How does a small protein grip a helix whose exposed face mixes charges, polar amides and greasy side chains? Each needs a different partner, and covering a polar group costs energy unless something replaces the water around it. That is the problem posed by this site on a DUF3298 domain-containing protein from Xanthomonadaceae, and the binder is a nanobody.

Target: MWLPGRGEMLTAERLVPSAEGWQVVARQVAEQLAASAQVRAIDGALSPQERKSLLDSALRMIDEGTGPDPANFAQFEPVPAPDGRIAALRFVFPPYQVGPYADGVQYAQVPAATLLPYVAGEYQALFVQ

Starting nanobody: QVQLQESGGGLVQAGGSLRLSCAASGNTSGILATGWYRQAPGKEREFVASIYRDGFTDYADSVKGRFTISRDNAKNTVYLQMNSLKPEDTAVYYCAVVQRISERSFRLELYWGQGTQVTVSS

Predicted complex (target, then binder):
Amino acid sequence: MWLPGRGEMLTAERLVPSAEGWQVVARQVAEQLAASAQVRAIDGALSPQERKSLLDSALRMIDEGTGPDPANFAQFEPVPAPDGRIAALRFVFPPYQVGPYADGVQYAQVPAATLLPYVAGEYQALFVQ
Amino acid sequence: QVQLQESGGGLVQAGGSLRLSCAASGNTSGILATGWYRQAPGKEREFVASIYRDGFTDYADSVKGRFTISRDNAKNTVYLQMNSLKPEDTAVYYCAVVQRISERSFRLELYWGQGTQVTVSS
């Protein structure tokens, strides 16, 4: 994420410098993606067994693609509040990272309140407090 | 453990509007998503709209631009505003929630409401 006011490229590792922070982010992202997979698995054309098989596959791919390594979260963009500060980060997952069941690119948001305890001090002012 | 109560269905003329409500009670913690689905007589259940914990929304192509899903967290209620209703929108409308079980696993449970009838006359 480019920060024009600071003249720098903000990477995931610099924004959240602790392993504990990435465990929290990864958990919340995986939960959102799993909920989306469950919503999408509800299709009247599928048998209960087919639905379970597709959901299990999506959940396995989500687990593999959202481990608590900042490399899995390298693509992100700010979600602005009305005052222009960051209300949430929206993480972007390219196709096939988090499941074939989901068509194309997948997204998950992590709100500022969840991030702030783990955001490096020099970047905290960018976020809604 | 969560209980869902749908309301707001009824009979309306084509071009009219209805607002469906899905009120959650009991254990409402850990709700990750709420969805609306519909089933017309002789047809399979189909997705209508969803809203996620982070506020992201999704819509079926057939309702996009006419239906709006929203949430009131203070009331634990999700709404489906249905405008410009057509006879083909006639169905039983169901809400469902995806809820995390209180353990640390990714075990999610799906809970359904009883459904509310929407009938759109021509």

All structures and outcomes here are computational predictions, not measurements. Numbering runs sequentially along each chain, with no antibody scheme.

The target helix spans roughly R27 to R40, with strands nearby and a loop carrying I42 after it. The nanobody meets it with both its framework and its variable loops, the CDRs. Each step modifies the template, the best design so far.

## Step 1: CDR1

Q: What does L32F do?

A: Predicted binding is sharply reduced. Leucine rests against target E31 and A35, whereas phenylalanine yields no reliable placement of the nanobody. The ring may be too bulky to fit against the helix.

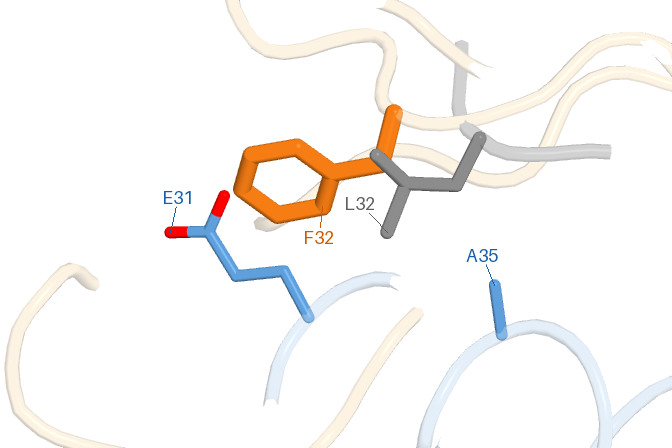
L32F beside target E31 and A35, with the old side chain gray, the new one orange and target residues blue. Each close-up shows one of several predicted models, with close polar atoms joined by dashes; a bond that most other predictions lack is treated as absent in the text.

## Step 2: A hydroxyl in CDR2

Q: How does D54S fare?

A: Predicted binding is essentially unchanged. Serine keeps aspartate's contact with target Q109 and adds a hydrogen bond to target Q32, but that is not enough to displace the template.

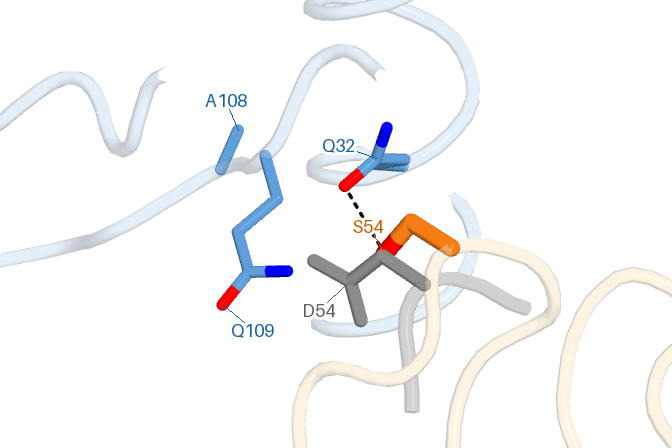
D54S near target Q32 and Q109.

## Step 3: Two greasier side chains

Q: What about Y52F/V98L?

A: The pair is computed to be strongly unfavorable. In the template, CDR2's Y52 touches target S36 and CDR3's V98 sits against target A35 and Q38. The variant gives no dependable complex, and either the missing hydroxyl or the larger leucine could be responsible.

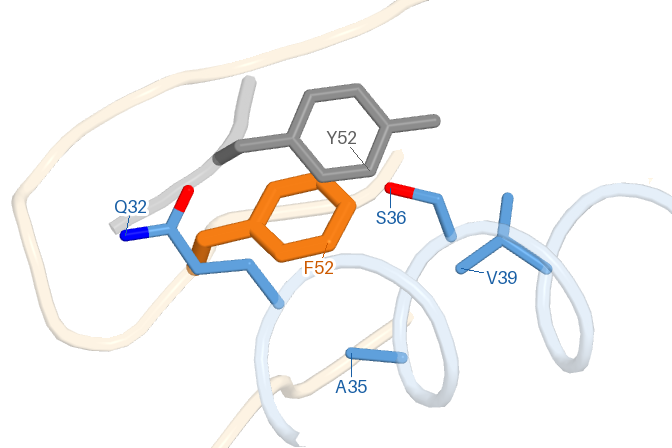
Y52F among target Q32, A35, S36 and V39.

## Step 4: A ring for a charge

Q: What follows from R53Y?

A: Predicted binding is reduced. This CDR2 position trades a salt bridge with target E31 for hydrogen bonds to target Q28 and Q32, while binder D54 loses touch with target Q109. The new bonds apparently do not repay those losses.

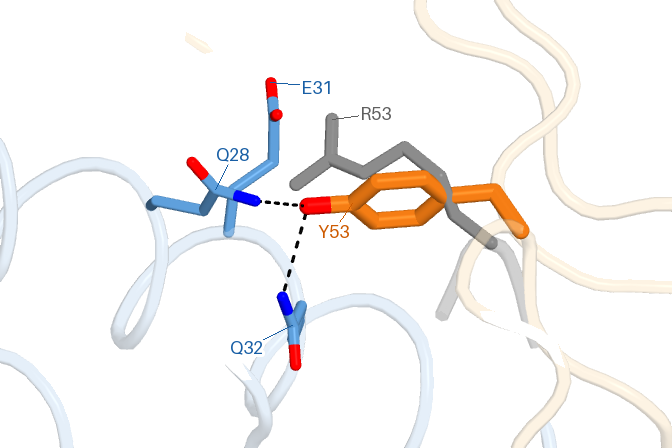
R53Y with target Q28, E31 and Q32.

## Step 5: Tyrosine in CDR3

Q: Does L110Y matter?

A: It is computed to be about neutral. Tyrosine keeps leucine's contact with target I42 and hydrogen-bonds to the target backbone at Q38 and V39. The contacts do not explain why this brings no gain.

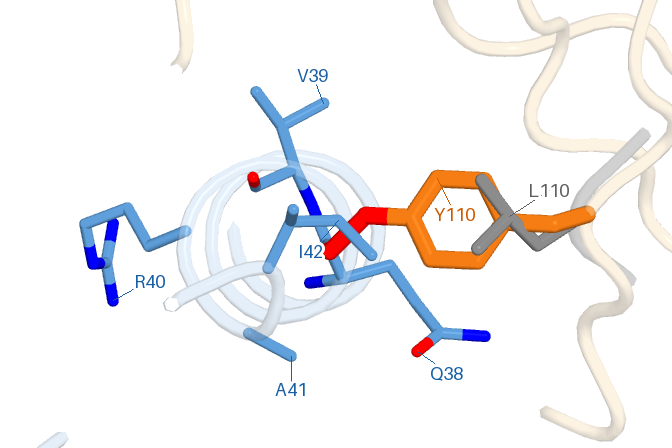
L110Y along target Q38 to I42.

## Step 6: One cation for another

Q: What does R100K change?

A: Predicted binding is improved, and this becomes the template. Both CDR3 side chains form a salt bridge with target E31, but arginine also lies near the positive target R27. Lysine probably relieves that repulsion, although binder E103 now approaches the like-charged target E31.

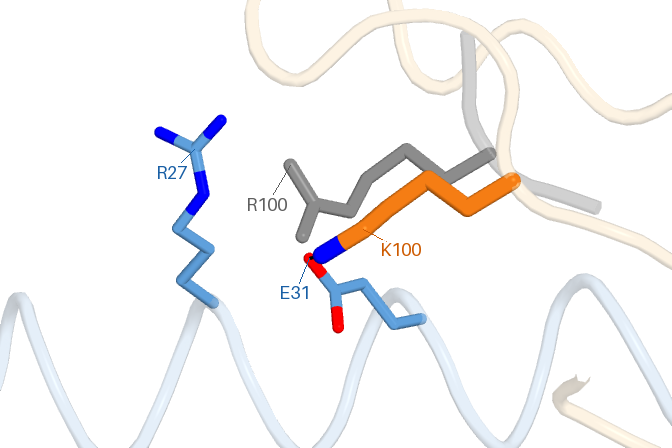
R100K near target R27 and E31.

## Step 7: Branched side chains

Q: How does T28I/D54T compare?

A: It is computed to be favorable, and both substitutions carry forward. Position 28 in CDR1 makes no lasting target contact in either form. At 54, aspartate already touches target Q32 and Q109 in this template; threonine also reaches target Q28 and P111 and hydrogen-bonds to Q32. Nearby, binder F56 settles onto target Y107 and Q109.

A hydroxyl paired with a methyl plausibly suits this partly polar junction of helix and strand, though neither substitution is tested alone.

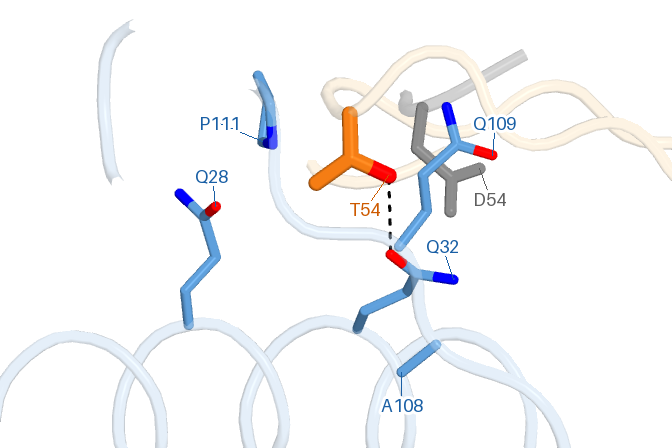
D54T among target Q28, Q32, Q109 and P111.

## Step 8: Arginine again

Q: What happens with K100R in this background?

A: The reversal is computed to be unfavorable. The salt bridge to target E31 survives, but arginine again sits near target R27, supporting the repulsion explanation. Lysine stays.

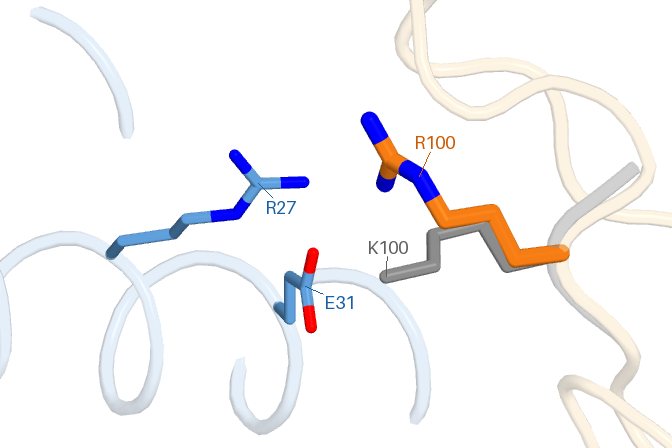
K100R beside target R27 and E31.

## Step 9: A long side chain at 54

Q: And T54R?

A: Predicted binding is greatly reduced, with no credible docking arrangement. Threonine nestles among target Q28, Q32, Q109 and P111. Since aspartate and serine also fit at this position, arginine is probably too large, though its charge may contribute.

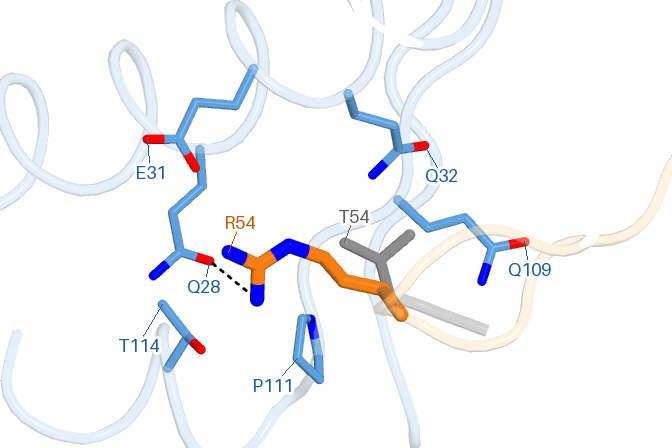
T54R with target Q28, E31, Q32, Q109 and P111.

## Step 10: Two neutral polar residues

Q: What comes of R53S/L110Q?

A: Predicted binding is improved, so both join the template. Serine gives up the salt bridge to target E31 and finds no steady partner, while position 110 shifts from target I42 to Q38. Elsewhere, binder D58 gains a salt bridge with target R40, and framework Y37 closes against target V39.

The benefit may lie in these indirect changes, and it cannot be assigned to one substitution. The R53 salt bridge is evidently dispensable here, so its loss may not fully explain step 4.

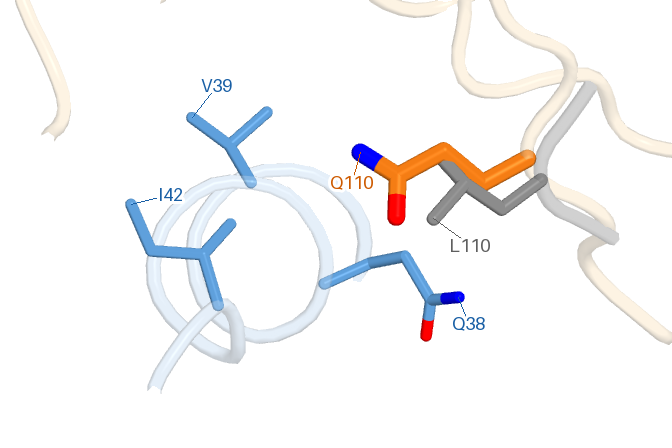
L110Q near target Q38, V39 and I42.

## Step 11: The middle of CDR3

Q: Does E103S/S105V shift anything?

A: Predicted binding stays about the same. E103 only grazes target R27, and S105 and both replacements have no persistent contact, leaving little to gain or lose.

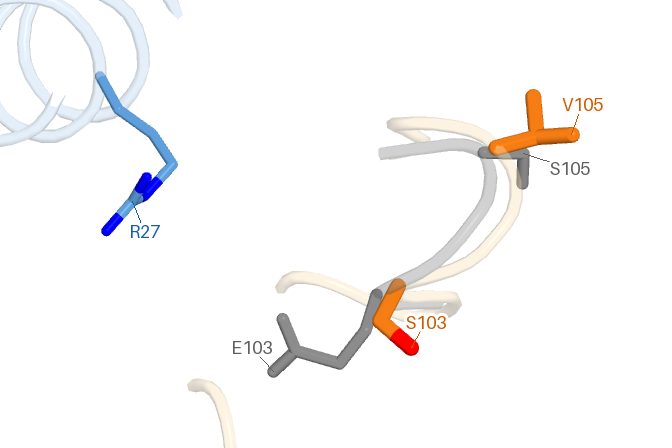
E103S/S105V with target R27.

## Step 12: Smaller residues in CDR2

Q: What is the effect of F56I/D58S?

A: It is computed to be unfavorable. The F56 ring spans target Q32, R90, Y107 and Q109, of which isoleucine reaches only Q109. Serine also drops the salt bridge to target R40. A new one between binder E103 and target R27 apparently cannot compensate.

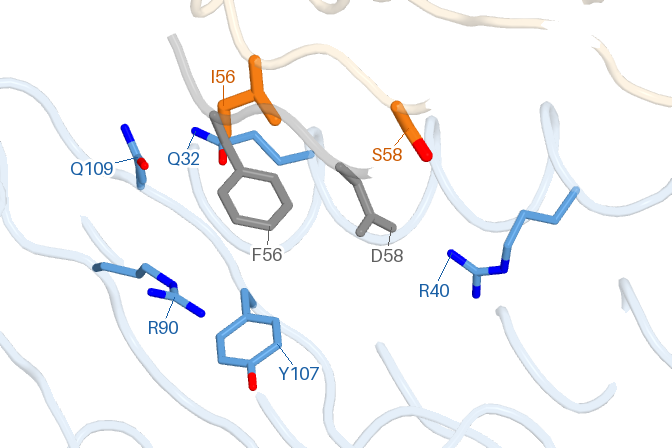
F56I/D58S against target Q32, R40, R90, Y107 and Q109.

## Step 13: Arginine with proline

Q: How about K100R/Q110P?

A: Predicted binding is roughly unchanged, and the template stands. Arginine retains the salt bridge to target E31, this time without approaching R27, which may be why it is tolerated. Proline touches target I42 instead of Q38. The backbone of binder L108 gains a hydrogen bond to target Q38, while binder D58 loses its salt bridge.

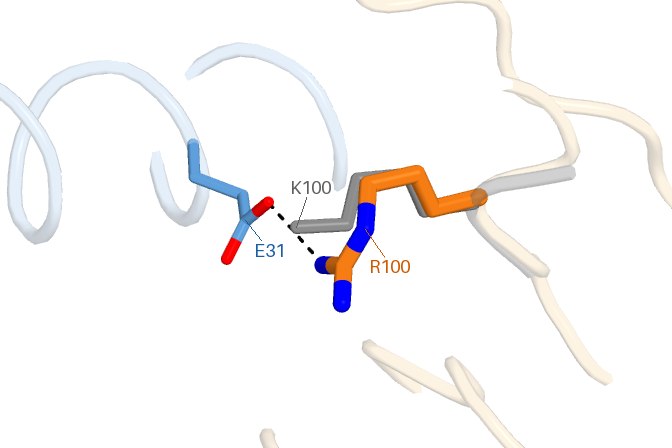
K100R beside target E31.

## Step 14: Fewer charges in CDR3

Q: What does E103S/R107T do?

A: The computed effect is negligible. Binder R107 has no stable target partner, nor does either new residue, and the faint contact between E103 and target R27 again seems expendable.

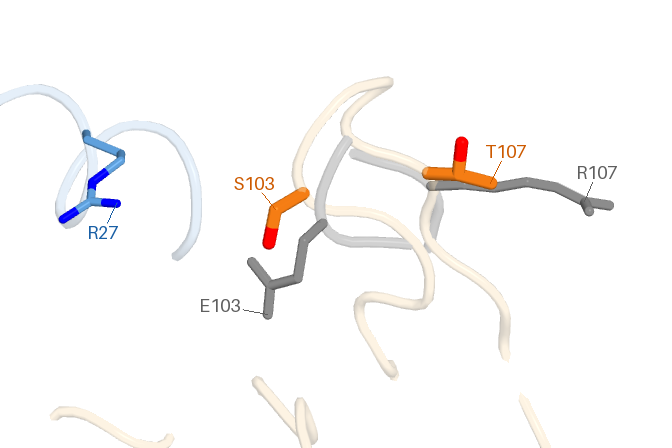
E103S/R107T with target R27.

## Step 15: Threonine and glutamate

Q: Where does F56T/D58E land?

A: Predicted binding is reduced. Glutamate preserves the salt bridge to target R40, but T56 merely brushes target Q109, and the backbone of binder T54 loses its hydrogen bond to that residue. Together with step 12, this suggests the ring at 56 matters, though neither step isolates it.

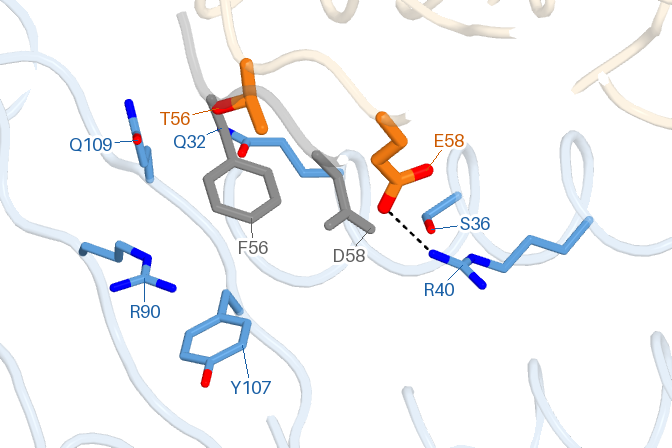
F56T/D58E near target Q32, R40, R90, Y107 and Q109.

## Step 16: An indole and an amide

Q: What results from F56W/V98N?

A: The pair is computed to be roughly neutral and is not kept. Tryptophan still covers target Q32, R90 and Y107, consistent with that surface suiting a flat ring. Asparagine gives up valine's packing against target A35 and Q38, perhaps offset as binder L108 reaches A35 and the F106 backbone hydrogen-bonds to Q38.

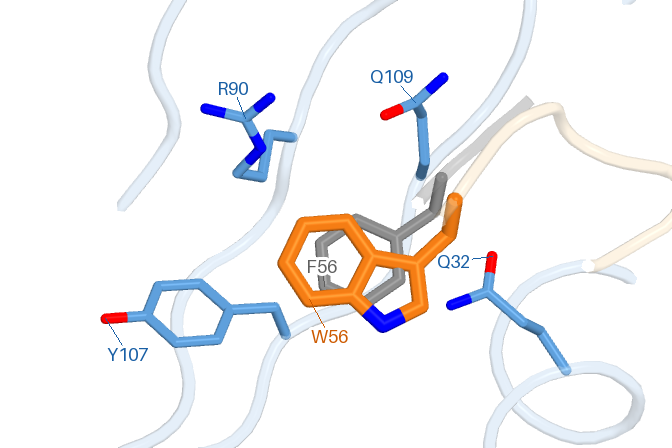
F56W against target Q32, R90, Y107 and Q109.

## Step 17: An acid and a proline

Q: How does L32E/F106P turn out?

A: Predicted binding is about unchanged. E32 loses leucine's contact with target A35 and sits near the like-charged target E31, while proline in CDR3 loses phenylalanine's contact with E31. Binder L108 picks up target A35, but the contacts do not really explain the tolerance.

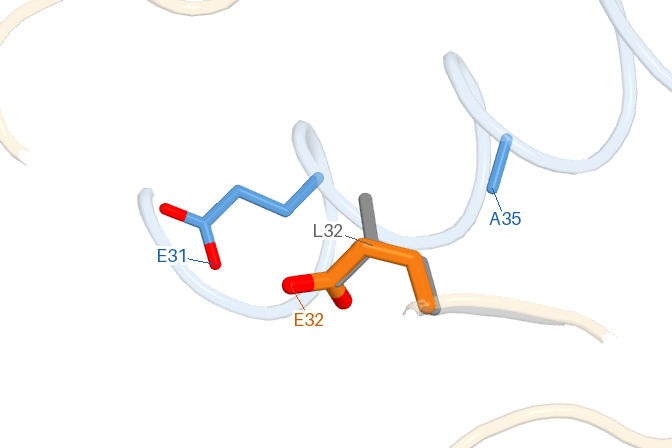
L32E beside target E31 and A35.

## Step 18: Aspartate and serine

Q: What happens with S50D/V98S?

A: It is computed to be unfavorable. In the template, CDR2's S50 skims target V39 and V98 lies against target A35 and Q38. The variant docks differently, with D50 forming a salt bridge to target K52 and S98 just reaching that lysine. The result therefore reflects a different interface.

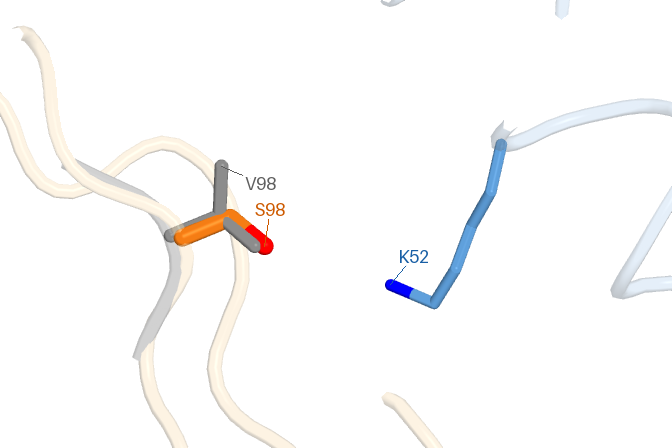
V98S near target K52, with the old binder superimposed on the new pose.

## What this target wants

The best design comes from step 10 and carries T28I/R53S/D54T/R100K/L110Q. Its predicted binding is far better than the starting nanobody's, although confidence in the modelled interface is only moderate.

Final nanobody: QVQLQESGGGLVQAGGSLRLSCAASGNISGILATGWYRQAPGKEREFVASIYSTGFTDYADSVKGRFTISRDNAKNTVYLQMNSLKPEDTAVYYCAVVQKISERSFRLEQYWGQGTQVTVSS

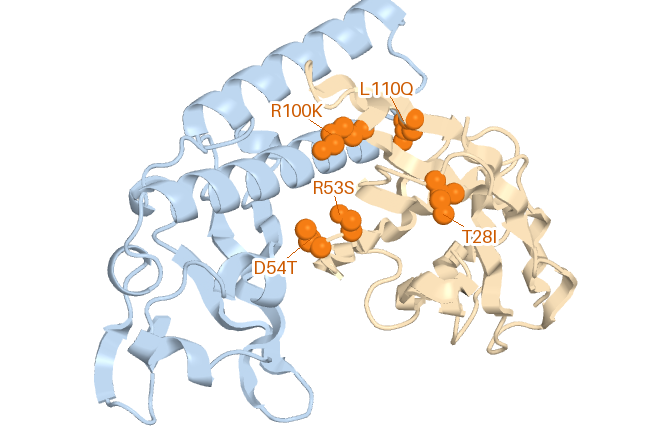
The final complex, with the target pale blue, the binder pale orange and substituted side chains as orange spheres.

Where the target's helix meets its strands, the predictions favor a compact residue such as threonine at binder position 54 and an aromatic ring at 56. Along the helix, they favor lysine at 100, which pairs with target E31 while avoiding R27. An acid at 58 can pair with target R40, though its separate value is untested.

Binder L32, Y52, V98 and L108 cover the middle of the helix, while framework Y37, F47 and W112, never varied here, supply rings around target V39 and I42. Binder positions 103, 105 and 107 appear to contribute little.

The predictions argue against phenylalanine at 32, tyrosine at 53 and arginine at 54, against the pairs Y52F/V98L and S50D/V98S, and probably against losing the ring at 56. An added hydrogen bond or salt bridge does not by itself ensure better predicted binding, so judge each one alongside the packing and charges around it.